The binder covered a largely helical surface of a HEAT repeat domain-containing protein from Bacillota. This patch mixed charged side chains with aromatic rings and a methionine, with a few loop residues alongside.

The target sequence was: MNDQKEIEKIKKLTEKKKTAPIIKMMGKADSDVLVVALDALGKIGDEDSFNMITHYLEHEDAKVRVAACKAALVIDTEYMKTRVRHQLMVETDPEAKKQMQEAMNSSKETRV

The binder, an antibody Fv, started as: VH: QVQLQESGPGLVKPSQTLSLTCSFSGFSLSTTAVAVGWIRQPSGKGLEWLAYIFYDGDASYNPSLKSRLTISKDTSKNQVSLKITSVTAADTAVYFCARADDGAFSYWGQGTLVTVSS VL: DIQMTQSTSSLSASVGDRVTITCRASQRVFNLVAWYQQKPGKAVKLLIYYASSLQSGVPSRFSGSGSGTDYTLTISSLQQEDFATYFCQQYAYQPTTFGQGTKLEIK

Predicted structure:
């Protein structure tokens, strides 16, 4: 199984905003592919993407939780910002917490 | 038991600054990932969100009023304050303090009436 | 700004009636809609969040539904204590905005 081929497929699906195929791939993906998929869902930002990102905020792998938080902040709703703040408060992995805080700080700087 | 209570001046003259304080209990902004904010309601009219402040100190303001609003918190006192500068009769309303959980306002105070009159 | 429209400002009903109050968003809000009950002299009460989730302590006769731009609050059998004003809210986008309210009165 070649992550590079899966990653390239996700990028093409993102250009066409094909959320359902990306979500189907996530069911059996490793964490490296999940990170790319979550970034794609954040860019698409439709209702199914919104729901999947919310689900992955509590994933067992800290790298995936960070990717979900970053994707949530791209969607930039008040709800998603609140969910990321909650995750930041309860996050136990120090590097994940640092990266989530950095992402939150960057999102604040770009808001007017 | 989560409770919020508004405190305000009752009467303010036009052009002055309106200051409001929300005192709350049953939670703390230091340990709970929520926001506390202000909503107002002119007599016989709908609700207008003004501002809220999150546990981390980040604040959000209604853009239509942002130039006149300042929200601040005192976490150790369980208080959130709002200032509205340059008030007019249009600022006459009942002012509510409320806690936002994920953007929905889960708990509200009873409101305090502020009248702007000469 | 997203406008939340409650097309009915006042509604008359009797105890035991089924009542439906509607709210329309000017654009899609991802089911991030809440419903509130307001009575004079009392704190505003959250009833429903996320379009259909019942807030803790709220009687099961209250329910919410909808998607996209169209949302409803339903009271399946009115009780005396349910006569109040009801507001919807969208909390997907800043500024968070409320409907103008629907006053539910005794017939």
């Amino acid at each position: 199984m070649n992550d590079q081929k899966e990653i390239e497929k996700i990028k093409k699906l993102t250009e066409k905003k094909k959320t359902a195929p990306i979500i189907k791939m996530m069911g059996k993906a490793d964490s490296d592919v999940l990170v790319v998929a979550l970034d794609a869902l954040g860019k698409i930002g439709d209702e199914d993407s919104f729901n999947m990102i919310t689900h992955y905020l509590e994933h067992e792998d800290a790298k995936v939780r960070v990717a979900a938080c970053k994707a949530a902040l791209v969607i930039d709703t008040e709800y998603m910002k609140t969910r990321v703040r909650h995750q930041l408060m309860v996050e136990t992995d120090p590097e994940a917490k640092k990266q989530m805080q950095e992402a939150m700080n960057s999102s604040k700087e770009t808001r007017v | 038991q989560v409770q919020l209570q508004e405190s305000g001046p009752g009467l303010v003259k036009p052009s002055q600054t309106l200051s409001l304080t929300c005192s709350f209990s049953g939670f703390s902004l230091s340990t709970t990932a929520v926001a506390v904010g202000w909503i107002r309601q002119p007599s016989g009219k709908g609700l207008e969100w003004l501002a809220y402040i999150f546990y981390d100190g980040d604040a959000s303001y209604n853009p239509s009023l942002k130039s006149r609003l300042t929200i601040s918190k005192d976490t150790s006192k369980n208080q959130v304050s709002l200032k509205i500068t340059s008030v007019t009769a249009a600022d006459t309303a009942v002012y509510f303090c409320a806690r936002a959980d994920d953007g929905a306002f889960s708990y509200w105070g009873q409101g305090t009436l502020v009248t702007v009159s000469s | 700004d997203i406008q939340m429209t409650q097309s009915t400002s006042s509604l008359s009903a009797s105890v035991g009636d089924r009542v439906t109050i509607t709210c329309r968003a000017s654009q899609r809000v991802f089911n991030l809609v809440a419903w509130y009950q307001q009575k004079p002299g009392k704190a505003v009460k959250l009833l429903i969040y996320y379009a259909s989730s019942l807030q803790s302590g709220v009687p099961s006769r209250f329910s919410g539904s909808g998607s996209g731009t169209d949302y409803t609050l339903t009271i399946s059998s009115l009780q005396q204590e349910d006569f109040a004003t009801y507001f919807c809210q969208q909390y997907a986008y800043q500024p968070t905005t409320f409907g103008q309210g629907t006053k539910l009165e005794i017939k």

Binder residues carry the label VH or VL, and numbering runs sequentially along each chain. Every structure, and every gain, loss or neutral effect, was a computational estimate rather than a measurement. Each step was made from and compared with the reference, meaning the best design up to that point.

## Step 1: VH D102N

VH D102N left predicted binding about the same. In CDR-H3, the aspartate rested against target Y79 and T82, and the similarly shaped asparagine did likewise. The negative charge therefore seemed to matter little here. The starting design remained the reference.

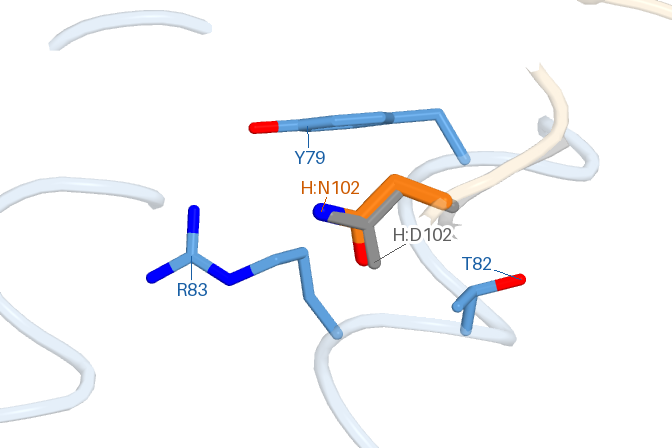
VH D102N is shown near target Y79, T82 and R83, with the old side chain gray, the new one orange and target residues blue. Each close-up shows one of several predicted models, with close polar atoms joined by dashes; the text follows the consensus of the predictions, so the two can differ.

## Step 2: VL Y93S

VL Y93S made no appreciable difference in silico. This CDR-L3 tyrosine only grazed target T77 and E78, and serine made no lasting contact, so there was probably little to lose. The substitution was not kept.

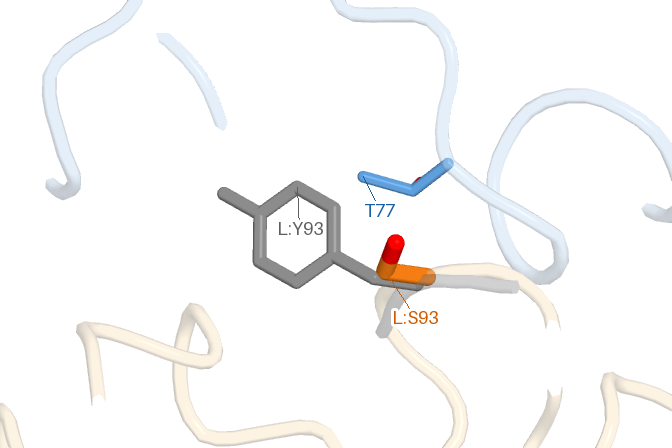
VL Y93S is shown beside target T77.

## Step 3: VH A33E

VH A33E gave a predicted loss and was dropped. The CDR-H1 alanine had nestled against target H86 and M89. The variant could not be placed reliably, but a longer, charged side chain plausibly fitted poorly where a methyl group had sufficed.

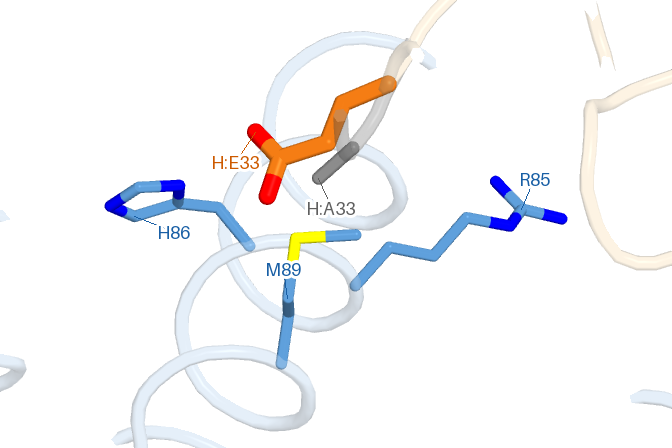
VH A33E is shown with target R85, H86 and M89.

## Step 4: VL L32F + Y50V

VL L32F + Y50V underperformed in silico and was set aside. In the reference, VL L32 in CDR-L1 lay against target F50 and Y79, while VL Y50 in CDR-L2 hydrogen-bonded to target N51. Crowding by phenylalanine or removal of the hydroxyl could have been responsible, but the pair was not separated and its pose was uncertain.

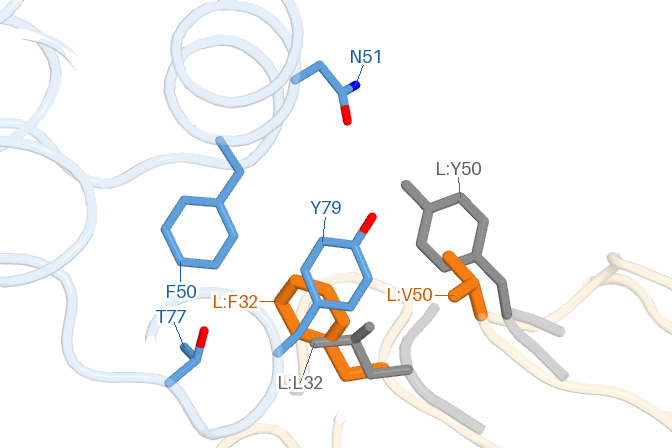
VL L32F + Y50V is shown with target F50, N51, T77 and Y79.

## Step 5: VH T32L

With VH T32L, predicted binding was weaker, so threonine stayed. This CDR-H1 residue had merely brushed target M89, and the variant had no dependable pose. The contacts did not explain the loss.

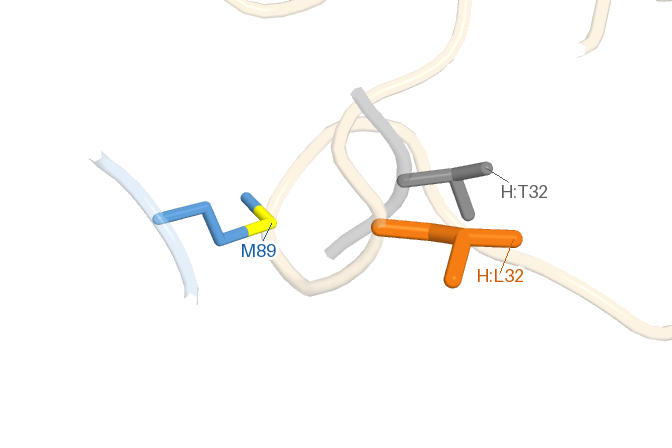
VH T32L is shown beside target M89.

## Step 6: VH D58K + S60L

VH D58K + S60L was less likely to bind, by the model, and was discarded. In CDR-H2, VH D58 had formed a salt bridge with target R85 and leaned on target K108, while VH S60 lightly touched target E78. The new arrangement was unresolved. Lysine may have been repelled by the two basic residues, although the leucine could also have contributed.

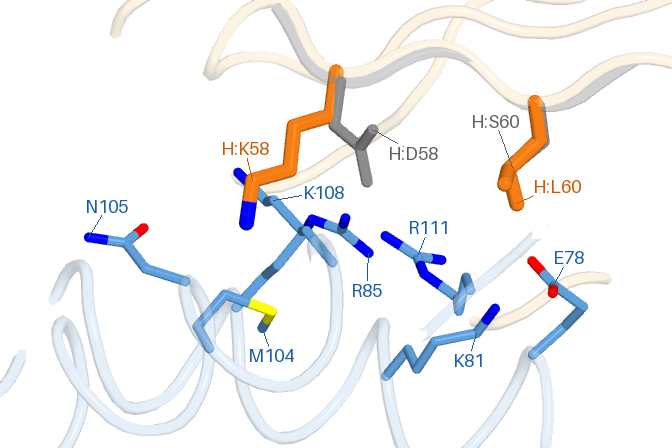
VH D58K + S60L is laid onto the reference pose, with target E78, K81, R85, M104, N105, K108 and R111.

## Step 7: VH Y55R

VH Y55R brought a predicted loss, leaving the reference unchanged. The CDR-H2 tyrosine had lain across target R85 and M89 and hydrogen-bonded to the R85 backbone. No trustworthy pose emerged, but trading an aromatic ring for a positive charge beside an arginine was a likely cost.

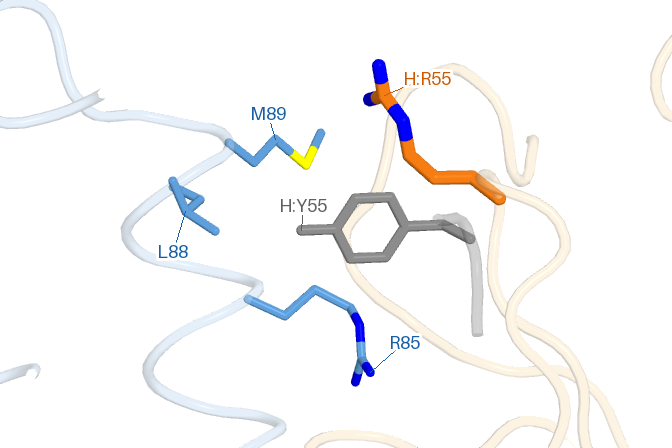
VH Y55R is shown with target R85, L88 and M89.

## Step 8: VH D58I

VH D58I weakened predicted binding and was not retained. Its contacts could not be assigned, but isoleucine cannot form the aspartate's salt bridge with target R85. Since even an uncharged replacement fared worse, losing the acid may also explain part of step 6.

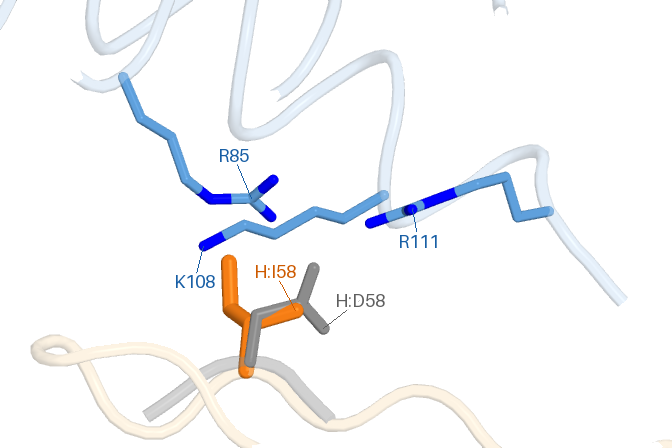
VH D58I is laid onto the reference pose, with target R85, K108 and R111.

## Step 9: VH D56N

VH D56N underperformed in silico, and the aspartate stayed. This CDR-H2 acid had also formed a salt bridge with target R85. Asparagine preserves size while removing charge, so the result pointed to the charge, although the variant's pose was uncertain. The same exchange had been neutral at VH D102, which had no salt bridge to the target.

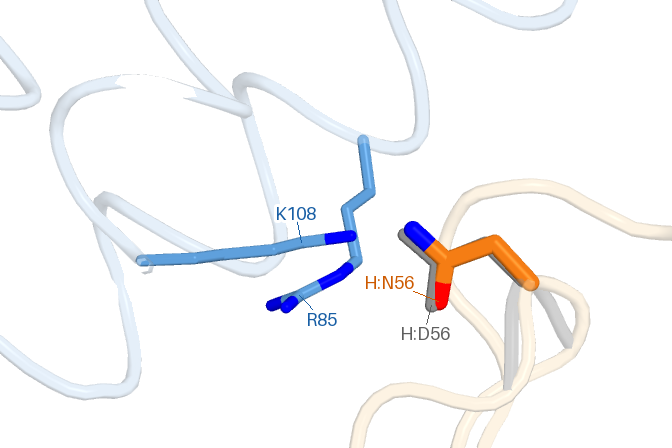
VH D56N is laid onto the reference pose, with target R85 and K108.

## Step 10: VH Y55H + VL F30V

VH Y55H + VL F30V came out roughly level with the reference in silico and was not adopted. VH Y55 had contacted target R85 and M89, and VL F30 in CDR-L1 had rested on target E47. Histidine may have preserved some ring packing, but without a reliable structure or separate variants, neither substitution's effect could be determined.

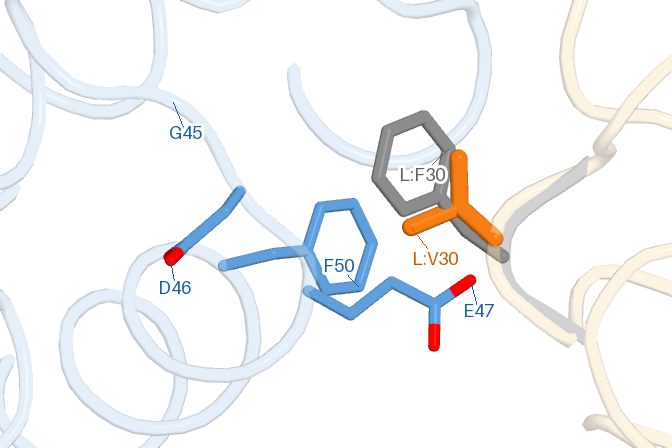
VL F30V is shown with target G45, D46, E47 and F50.

## Step 11: VL T96L

VL T96L gave a predicted gain and became the reference. The CDR-L3 threonine had made no consistent contact with the target, whereas leucine just reached target E78. So light a touch hardly explained the gain, though the larger nonpolar side chain may have filled space or supported the loop.

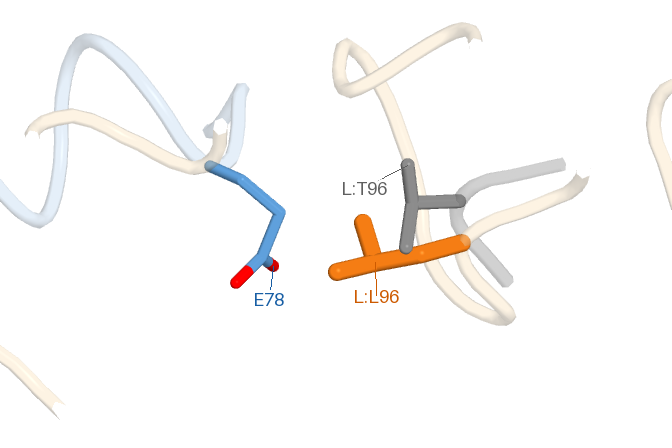
VL T96L is shown beside target E78.

## Step 12: VL Q94A

VL Q94A strengthened predicted binding and joined VL T96L in the reference. The CDR-L3 glutamine had both pressed against target E78 and hydrogen-bonded to it. Alanine gave up the bond but kept the packing, and VL L96 now settled against target E78 too. A closer fit may have outweighed a hydrogen bond from a flexible side chain.

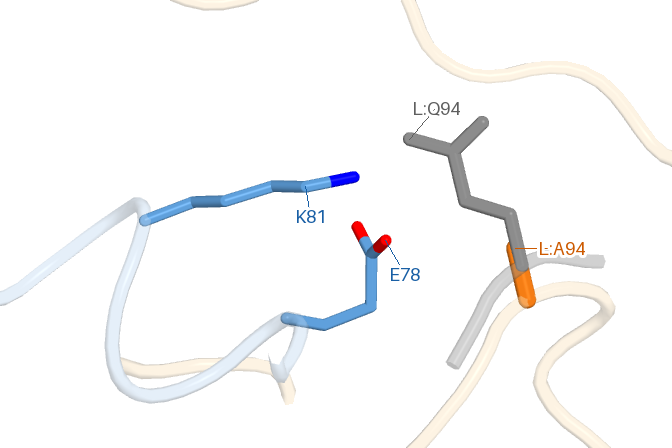
VL Q94A is shown with target E78 and K81.

## Step 13: VL L32Y

VL L32Y made the design less likely to bind, by the model, and was dropped. Leucine had contacted target F50, T77 and Y79 in the current reference. Tyrosine kept the aromatic partners, but both it and VL F30 lost contact with target T77. Together with step 4, this suggested that a ring was too bulky here.

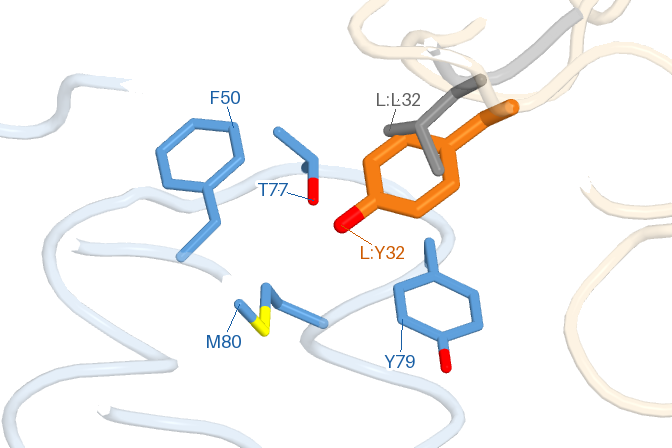
VL L32Y is shown with target F50, T77, Y79 and M80.

## Step 14: VH L29H

VH L29H had an essentially neutral predicted effect and was not carried forward. The CDR-H1 leucine had only skimmed target M89, and histidine made no persistent contact, consistent with a peripheral position.

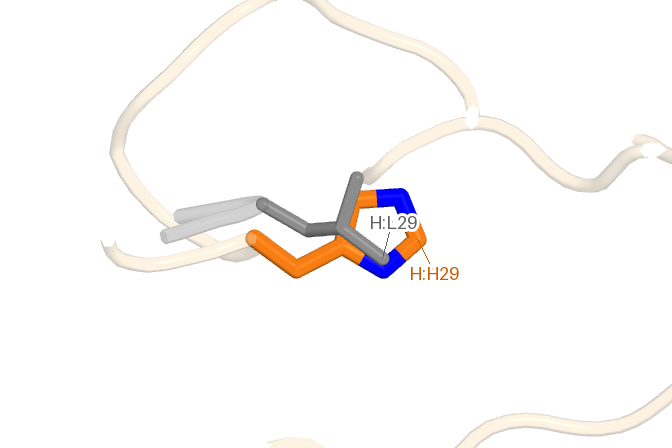
VH L29H is shown with no target residue close enough to be drawn.

## Step 15: VH T31K

After VH T31K, predicted binding was largely unchanged, and the reference stood. Threonine and lysine alike made only glancing contact with target M89, so this CDR-H1 position apparently had room for a longer, charged side chain.

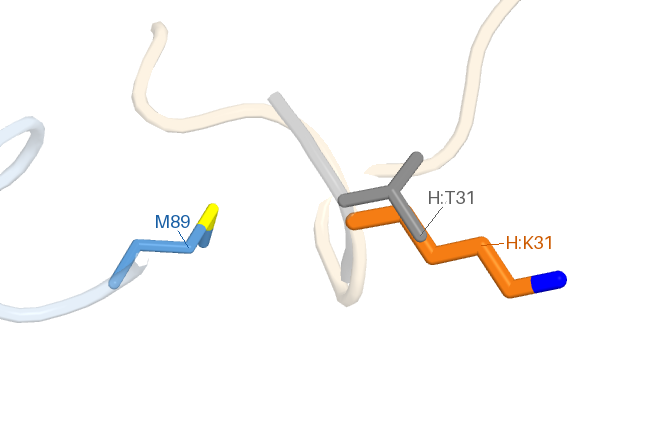
VH T31K is shown beside target M89.

## Step 16: VH F54I + Y55I

VH F54I + Y55I caused a large predicted loss and was rejected. VH F54 had covered target T82 and R85, and VH Y55 had covered target R85 and M89. The variant could not be positioned with confidence. Branched isoleucines probably failed to reproduce the flat surfaces around the arginine, though each substitution's share remained unknown.

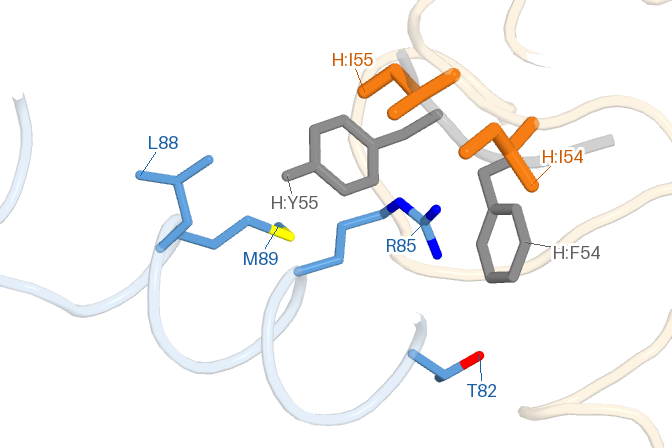
VH F54I + Y55I is shown with target T82, R85, L88 and M89.

## Step 17: VL L32I + A92L

VL L32I + A92L outperformed the reference by a wide margin in silico and replaced it. VL I32 kept target F50 and Y79 but relinquished T77. In CDR-L3, VL L92 packed against target F50 and T77, retained alanine's backbone-to-backbone hydrogen bond with target E78, and extended that backbone pairing to target Y79.

Elsewhere, VH Y52 gained packing and VH S60 a hydrogen bond with target E78, while VL R28 formed a salt bridge with target E47. In exchange, VH D102 lost its packing against target Y79, VL F30 its packing against target T77, and VL Y50 its bond to target N51. Fuller nonpolar packing may have reseated the Fv, but neither substitution could be credited alone.

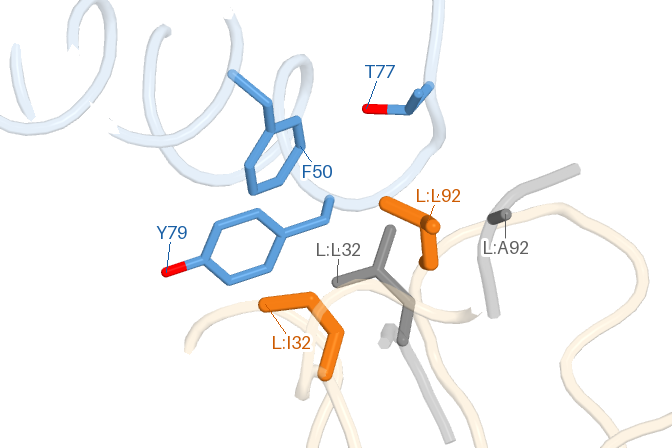
VL L32I + A92L is shown with target F50, T77 and Y79.

## The design and its target

The best design overall carried VL L32I + A92L + Q94A + T96L, with VH unchanged. Its predicted binding was far stronger than that of the start, and its interface was modelled with confidence.

Its sequence was: VH: QVQLQESGPGLVKPSQTLSLTCSFSGFSLSTTAVAVGWIRQPSGKGLEWLAYIFYDGDASYNPSLKSRLTISKDTSKNQVSLKITSVTAADTAVYFCARADDGAFSYWGQGTLVTVSS VL: DIQMTQSTSSLSASVGDRVTITCRASQRVFNIVAWYQQKPGKAVKLLIYYASSLQSGVPSRFSGSGSGTDYTLTISSLQQEDFATYFCQQYLYAPLTFGQGTKLEIK

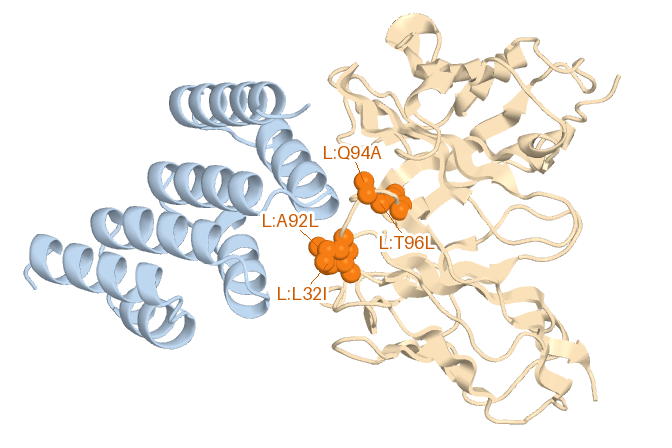
The whole final complex is shown with the target pale blue, the binder pale orange and side chains that differ from the start as orange spheres.

On the VH side, the predictions favored surrounding target R85 with acids at VH 56 and 58 and aromatic rings at VH 54 and 55, while keeping VH 33 small against target H86 and M89. VH Y52 and S60 supplied hydrogen bonds to target E78.

On the VL side, they favored aliphatic packing: isoleucine at VL 32 together with leucine at VL 92 against target F50, T77 and Y79, plus alanine at VL 94 and leucine at VL 96 near target E78. Backbone pairing at VL 92 and the salt bridge from VL R28 to target E47 accompanied this packing.

Substitutions at VH 29, 31 and 102 and VL 93 made little predicted difference. The changes to avoid, by the model, were removing either acid beside target R85, placing arginine at VH 55, replacing both rings at VH 54 and 55 with isoleucine, introducing leucine at VH 32 or glutamate at VH 33, and putting an aromatic ring at VL 32.